Q: Which surface of the target, a DUF2237 domain-containing protein, does this minibinder cover?

The target sequence is MTPLFAAGRNSPGSGRQSHFKLHPTERDTEYVRERNVLGGPLEPCGTEPLTGYYRDGCCSTGPEDLGRHTICAVMTAEFLEHQRSIGNDLLTPVPEYRFPGLLPGDRWCVTALNWLRAHHDGCAAPVVLACTHERTLEVVPLEVLQEHKVDVPDDLANL

The starting binder is RTPLEELLESGSSDLAKIIDAASRMVDRGEPIEDFYIEVMRFQAAMSPDPELARRLRAVIARAERLNQ

Folding the sequences together gives this model.
């Protein structure tokens, strides 16, 4: 006989599809934030332009995000040209996807593998670690991301 | 696109599948691009499974010899 463990919680689940996991609690406004590569809560990457696989400003991911658009990168001219050269044109608007074309200084949730190719080629864009989803670590080692961070000092030296 | 490249481009961390796809290429004498060798090297280094990591590193070594 299955013990009572399988029927343990009265959780009035509700909510909408989102990048937050809805906790089975009584409140619809209570969300569980996804985690960044530092183990903290995933922070929004940017809204002008509005980025994210789900176009919600966050580098959230899910099963449908096959490319892992999980790295919050700060665009540079060099990175943009590199991405164009490998077939990932980030410069040209694509209105049907609400993609405005990117400029140097823009923040964008880029795919982990395209970013890693830029790193391999010496052209990696700066990374905002607090806004970079933890699943990036399935593809890119943390120490590689840290070489390009712009938001978190390494240690006590930041004082 | 080769099956290995498709697997790695999807961001898979399934080392058994990666080993199989890479081994098939190497067995046929097909070169693997240096970028994908680096991706596989990171996968081996990050693996919690030491046997799969060892097998992947062995395939990488074979691929590197072919590329020479």

A: It covers a helical face bearing the target's Leu113, Leu116, Arg117 and His120, the nearby stretch from Glu138 to Pro141, and a loop carrying Arg68. The binder's third helix supplies most of the contacts, with others from its first helix and loops. All structures and outcomes here are computed predictions, not measurements.

Q: What does Phe42 to Tyr do in the binder's third helix?

A: It is predicted to be harmless, with no clear gain. Phenylalanine rests against the target's Leu116 and Pro141, and tyrosine keeps both while reaching Val144. The added hydroxyl seems to be tolerated, but the starting design remains the running best.

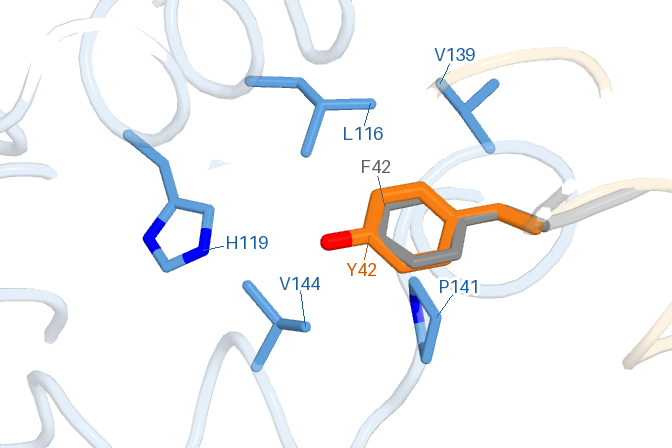
Phe42 to Tyr, with the old side chain gray, the new one orange and target residues blue, including Leu116, Pro141 and Val144. The close-ups each come from a single predicted structure, whose polar contacts are dashed; the text counts only contacts that most of the models share.

Q: What about Met46 to Arg, a turn further along?

A: Predicted affinity is higher, and this design becomes the running best. Methionine lies against the target's Val139 and Pro141, whereas arginine lies along Glu138, where its positive charge may suit the acidic neighbor. The binder's Phe42 also leaves the target's Leu116 for Val139 and Val140, and the binder's Glu38 loses its hydrogen bond to His120, so the gain may reflect a wider rearrangement.

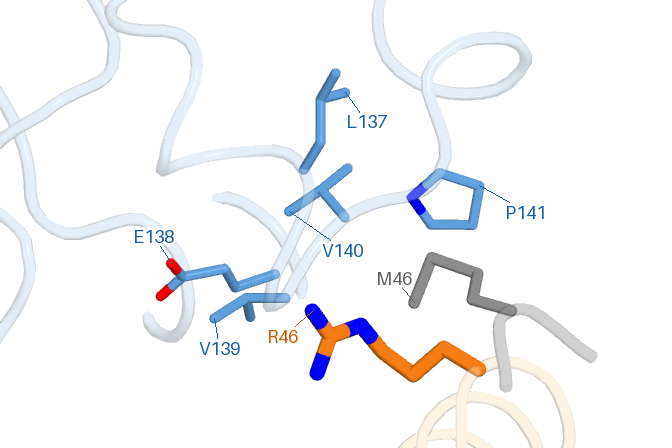
Met46 to Arg beside target residues Glu138, Val139 and Pro141.

Q: With Arg46 carried forward, how do Glu9 to Ala, in the first helix, and Arg46 to Lys fare together?

A: They give a large predicted loss. Glu9 sits against the target's Leu113, while the shorter alanine only grazes that residue, Leu66 and Gly67. Lysine keeps the contact with Glu138. Elsewhere, the binder's Ser10 gains a backbone hydrogen bond to Arg68, and its Tyr36 loses a hydrogen bond to Arg117. Poorer coverage of Leu113 is a plausible cause, but the replacements cannot be judged separately.

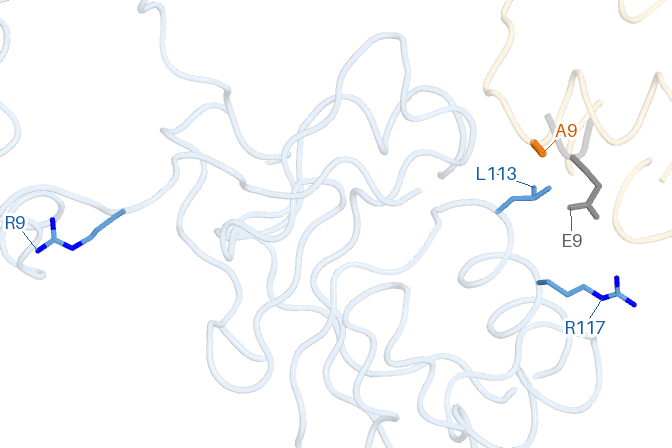
Glu9 to Ala near the target's Leu113 and Arg117.

Q: And Asp34 to Ser with Phe42 to Met, both in the third helix?

A: The pair is expected to reduce affinity sharply. In the running best, Asp34 brushes the target's His120, and Phe42 covers Val139, Val140 and Pro141. The variant cannot be placed reliably on the target, so its contacts are unknown. Losing either the charge or the rigid ring could be responsible.

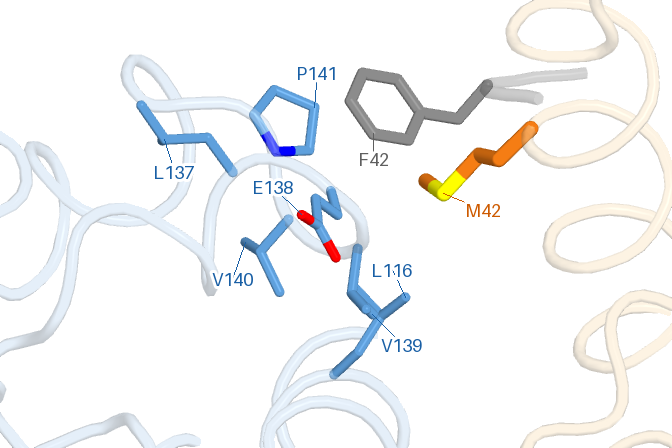
Phe42 to Met near the target's Val139, Val140 and Pro141.

Q: What happens with Asp34 to Glu plus Gln43 to Leu, in the same helix?

A: This is predicted to be very harmful, and the binder's position becomes uncertain. Gln43 hydrogen bonds to the backbone of the target's Glu138, which a leucine side chain cannot do. That may explain the loss, although the longer acid at position 34 could also contribute.

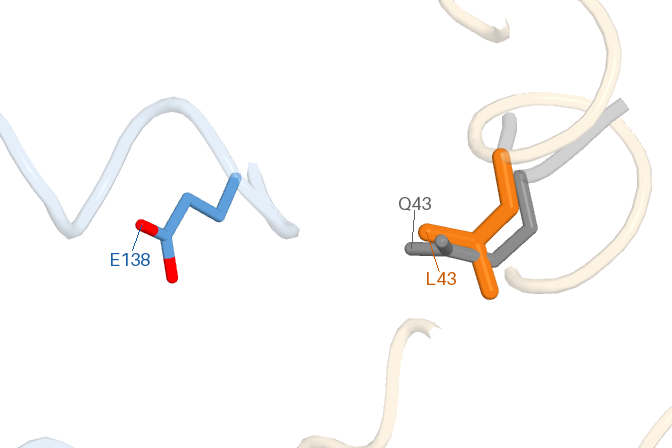
Gln43 to Leu beside the target's Glu138.

Q: What does Phe42 to Arg do alone?

A: Predicted affinity is far lower, and no dependable arrangement of the complex emerges. The target's Val139, Val140 and Pro141 offer the original ring a nonpolar surface. A charged group probably gives up favorable contact with water there and gets little in return.

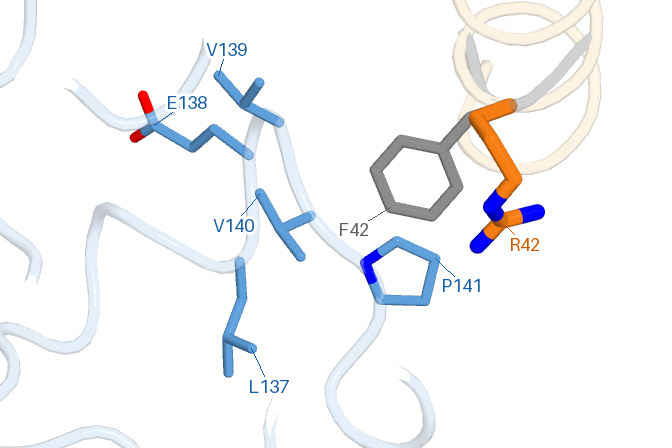
Phe42 to Arg, laid onto the earlier design's pose, near the target's Val139, Val140 and Pro141.

Q: How does Phe35 to Tyr fare, early in the third helix?

A: It brings a large predicted loss. Phe35 nestles among the target's Leu113, Leu116, Arg117 and His120, while the tyrosine design has no trustworthy placement. Since only a hydroxyl is added, this site may be too tight or too nonpolar to accept it.

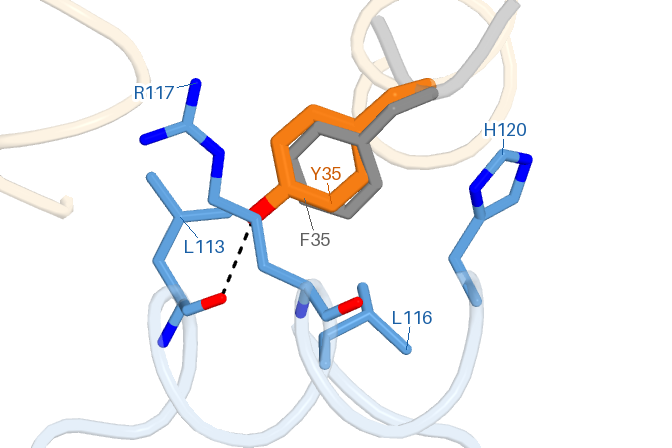
Phe35 to Tyr among the target's Leu113, Leu116, Arg117 and His120.

Q: And Phe35 to Glu?

A: This is expected to reduce affinity greatly, again leaving the binding position unresolved. Glutamate could in principle pair with the target's Arg117, but it removes the ring that covers Leu113 and Leu116. Together with tyrosine, it suggests that this site prefers a well-fitting, wholly nonpolar side chain.

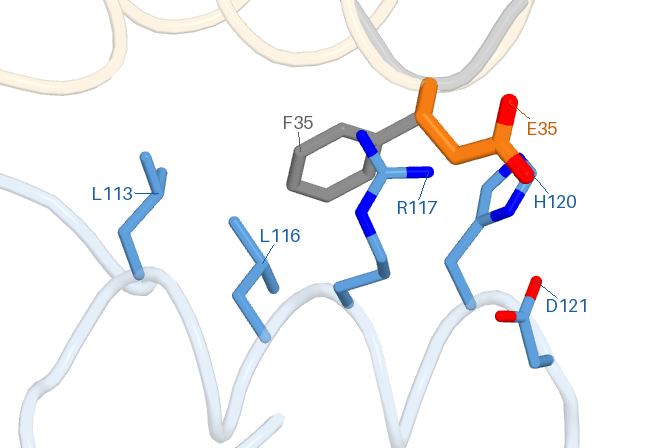
Phe35 to Glu, laid onto the earlier design's pose, near the target's Leu113, Leu116, Arg117 and His120.

Q: What about Asp34 to Asn by itself?

A: It is predicted to be harmful. Both side chains only skim the target's His120, so the contacts do not explain the result. A negative charge near the start of a helix often stabilizes it, and that might be what asparagine gives up.

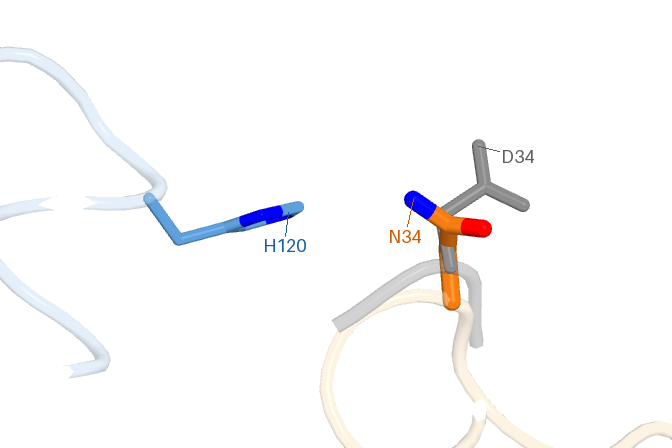
Asp34 to Asn beside the target's His120.

Q: How about Asp34 to Ile together with Glu38 to Arg, a turn apart?

A: Predicted affinity falls steeply, and the complex cannot be modelled with confidence. Both original acids lie at the edge of the target's His120. Removing them and adding a positive charge may be unfavorable on a face that also carries Arg117, though neither replacement can be singled out.

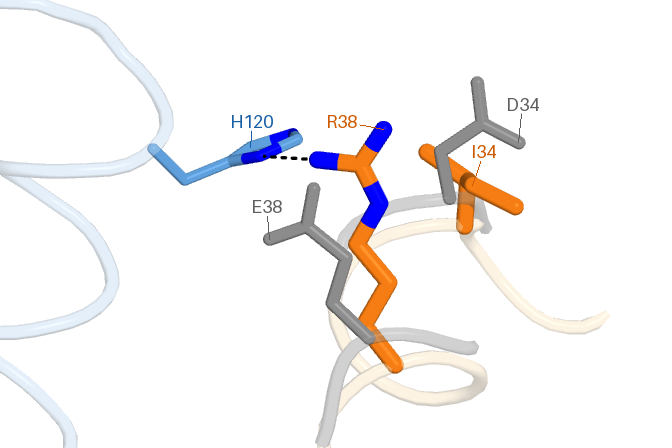
Glu38 to Arg and Asp34 to Ile near the target's His120.

Q: What comes of Ser13 to Leu and Glu33 to Asp, both in binder loops?

A: They produce a large predicted gain, and both join Arg46 in the running best. Serine has no lasting contact with the target, whereas leucine settles against Arg68 and Glu138, plausibly using the nonpolar stems of those charged side chains. Asp33 keeps the salt bridge that Glu33 makes with Arg117. The new contacts point toward leucine, but this design alone cannot divide the credit.

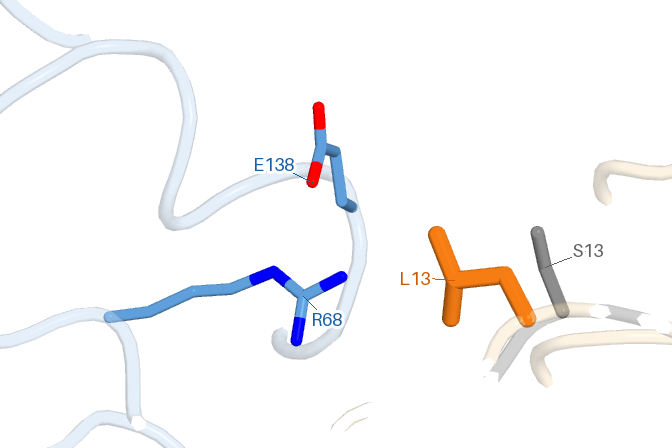
Ser13 to Leu beside the target's Arg68 and Glu138.

Q: From that design, what does Tyr36 to Asn do in the third helix?

A: It is predicted to be very harmful. Tyr36 now has only a glancing contact with the target's Arg117, as does asparagine, so the contacts leave the loss unexplained. The ring might help support the binder's own structure.

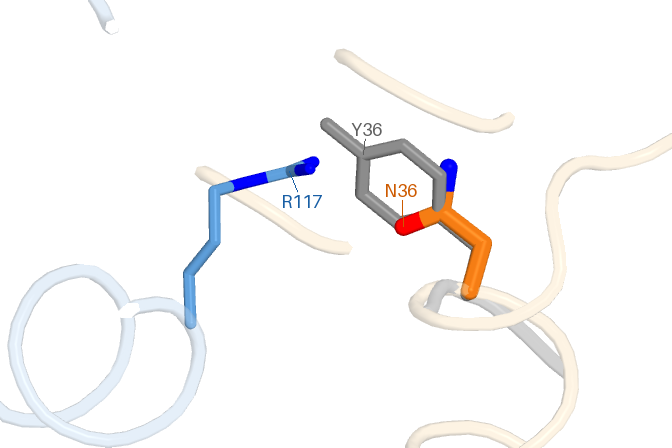
Tyr36 to Asn beside the target's Arg117.

Q: And Phe42 to Arg combined with Leu66 to Gln, in the binder's fourth helix?

A: The result is a large predicted loss, with no reliable placement on the target. The binder's Leu66 has no persistent target contact, while Phe42 still covers Val139, Val140 and Pro141. Arg42 alone is very harmful in the earlier prediction, so it could account for this, leaving the effect of Gln66 unknown.

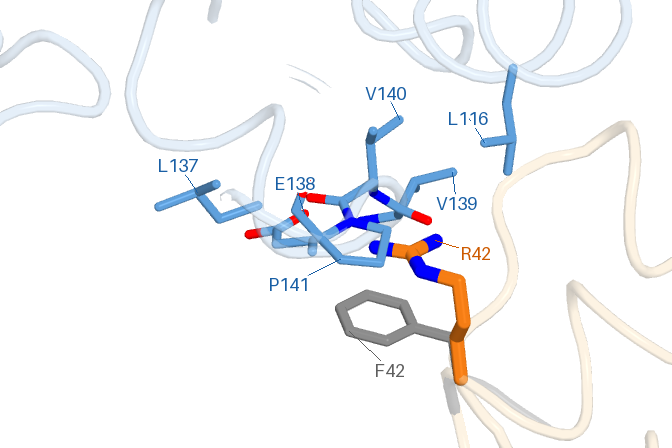
Phe42 to Arg, laid onto the earlier design's pose, near the target's Val139, Val140 and Pro141.

Q: What happens with Leu13 to Gly?

A: Predicted affinity is much lower. Glycine has no side chain to lay against the target's Arg68 and Glu138, and those contacts disappear. Because Asp33 is still present, this supports a real contribution from leucine, although glycine may also loosen the loop.

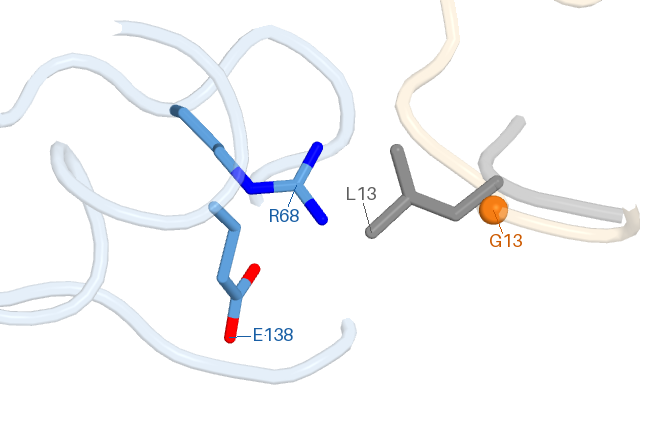
Leu13 to Gly near the target's Arg68 and Glu138.

Q: How does Glu38 to Gln fare?

A: Predicted affinity is essentially unchanged, and the running best stays. Glu38 rests against the target's His120 in this design, whereas glutamine makes only light contact. The binder's Asp34 gains a hydrogen bond to that histidine, which may compensate. A negative charge at position 38 therefore seems dispensable.

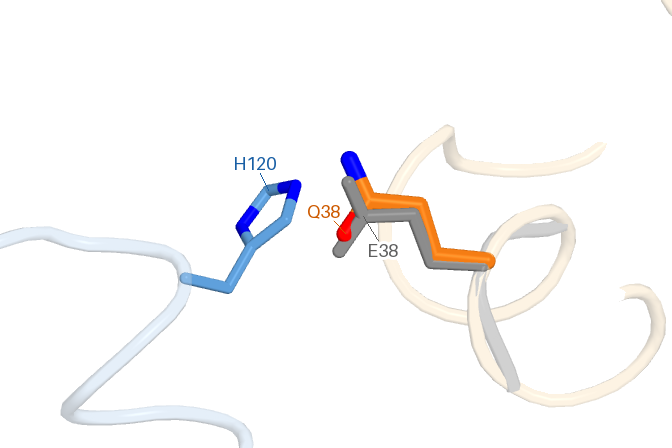
Glu38 to Gln beside the target's His120.

Q: What about Leu13 to Arg?

A: It is expected to reduce affinity severely, and where the binder sits becomes unclear. Arginine might pair with the target's Glu138, but it would also bring positive charge close to Arg68. Taken with serine and glycine, this suggests that the position benefits from nonpolar bulk.

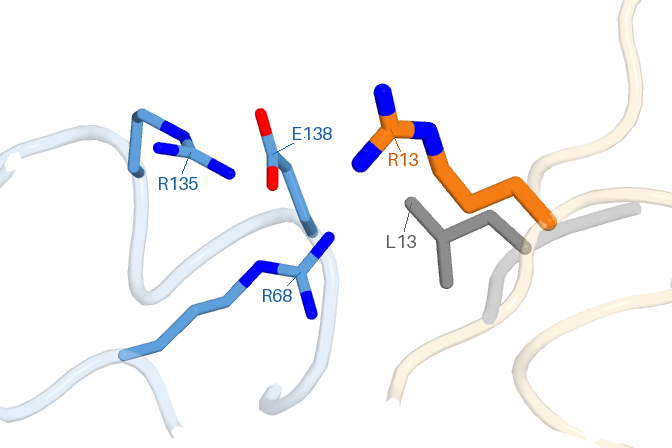
Leu13 to Arg near the target's Arg68, Arg135 and Glu138.

Q: And Phe42 to Ile?

A: This is predicted to be harmless, without displacing the running best. Isoleucine keeps the target's Pro141 and trades Val139 and Val140 for Leu116, while the binder's Arg46 gains a hydrogen bond to the backbone of Leu137. An aromatic ring appears unnecessary if another bulky, uncharged side chain fits.

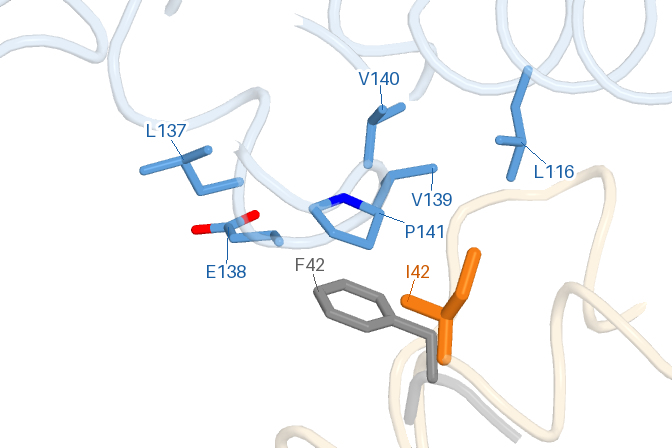
Phe42 to Ile near the target's Leu116, Val139, Val140 and Pro141.

Q: Which design is best overall?

A: The one carrying Ser13 to Leu, Glu33 to Asp and Met46 to Arg. Its predicted affinity is far higher than that of the starting binder, and its interface is modelled with confidence.

Its sequence is RTPLEELLESGSLDLAKIIDAASRMVDRGEPIDDFYIEVMRFQAARSPDPELARRLRAVIARAERLNQ

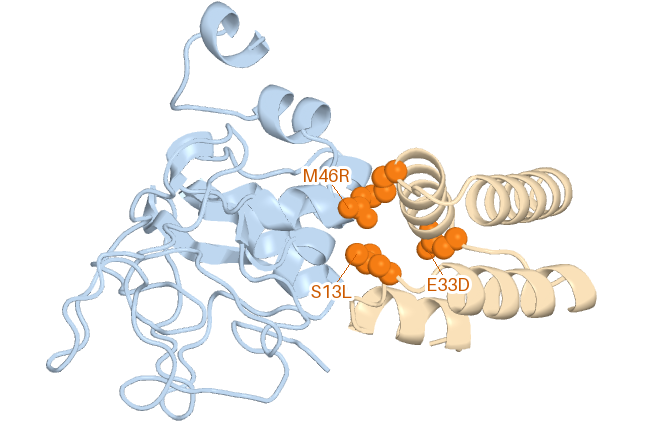
The whole final complex, with the target pale blue, the binder pale orange and the side chains that differ from the start as orange spheres.

Q: What does this target want from a binder?

A: The predictions favor nonpolar anchors: Phe35 among the target's Leu113, Leu116, Arg117 and His120, Leu13 against Arg68 and Glu138, and a bulky, uncharged residue at binder position 42 against Pro141. Phenylalanine, tyrosine and isoleucine each serve there, though methionine is tested only in a losing pair.

Around these anchors, the favored design has an acid at position 33 paired with the target's Arg117, Arg46 alongside Glu138, and Gln43 bonded to the backbone of Glu138. The binder's Glu9 lies against Leu113, and its Gly11 makes a backbone hydrogen bond to Arg68. Glu9 and Gln43 look worth keeping, although neither is replaced alone, and position 38 accepts glutamate or glutamine.

The predictions argue against arginine at binder positions 13 and 42, glycine at 13, and tyrosine or glutamate at 35. They also disfavor asparagine in place of Asp34 or Tyr36, even though both residues make little contact with the target.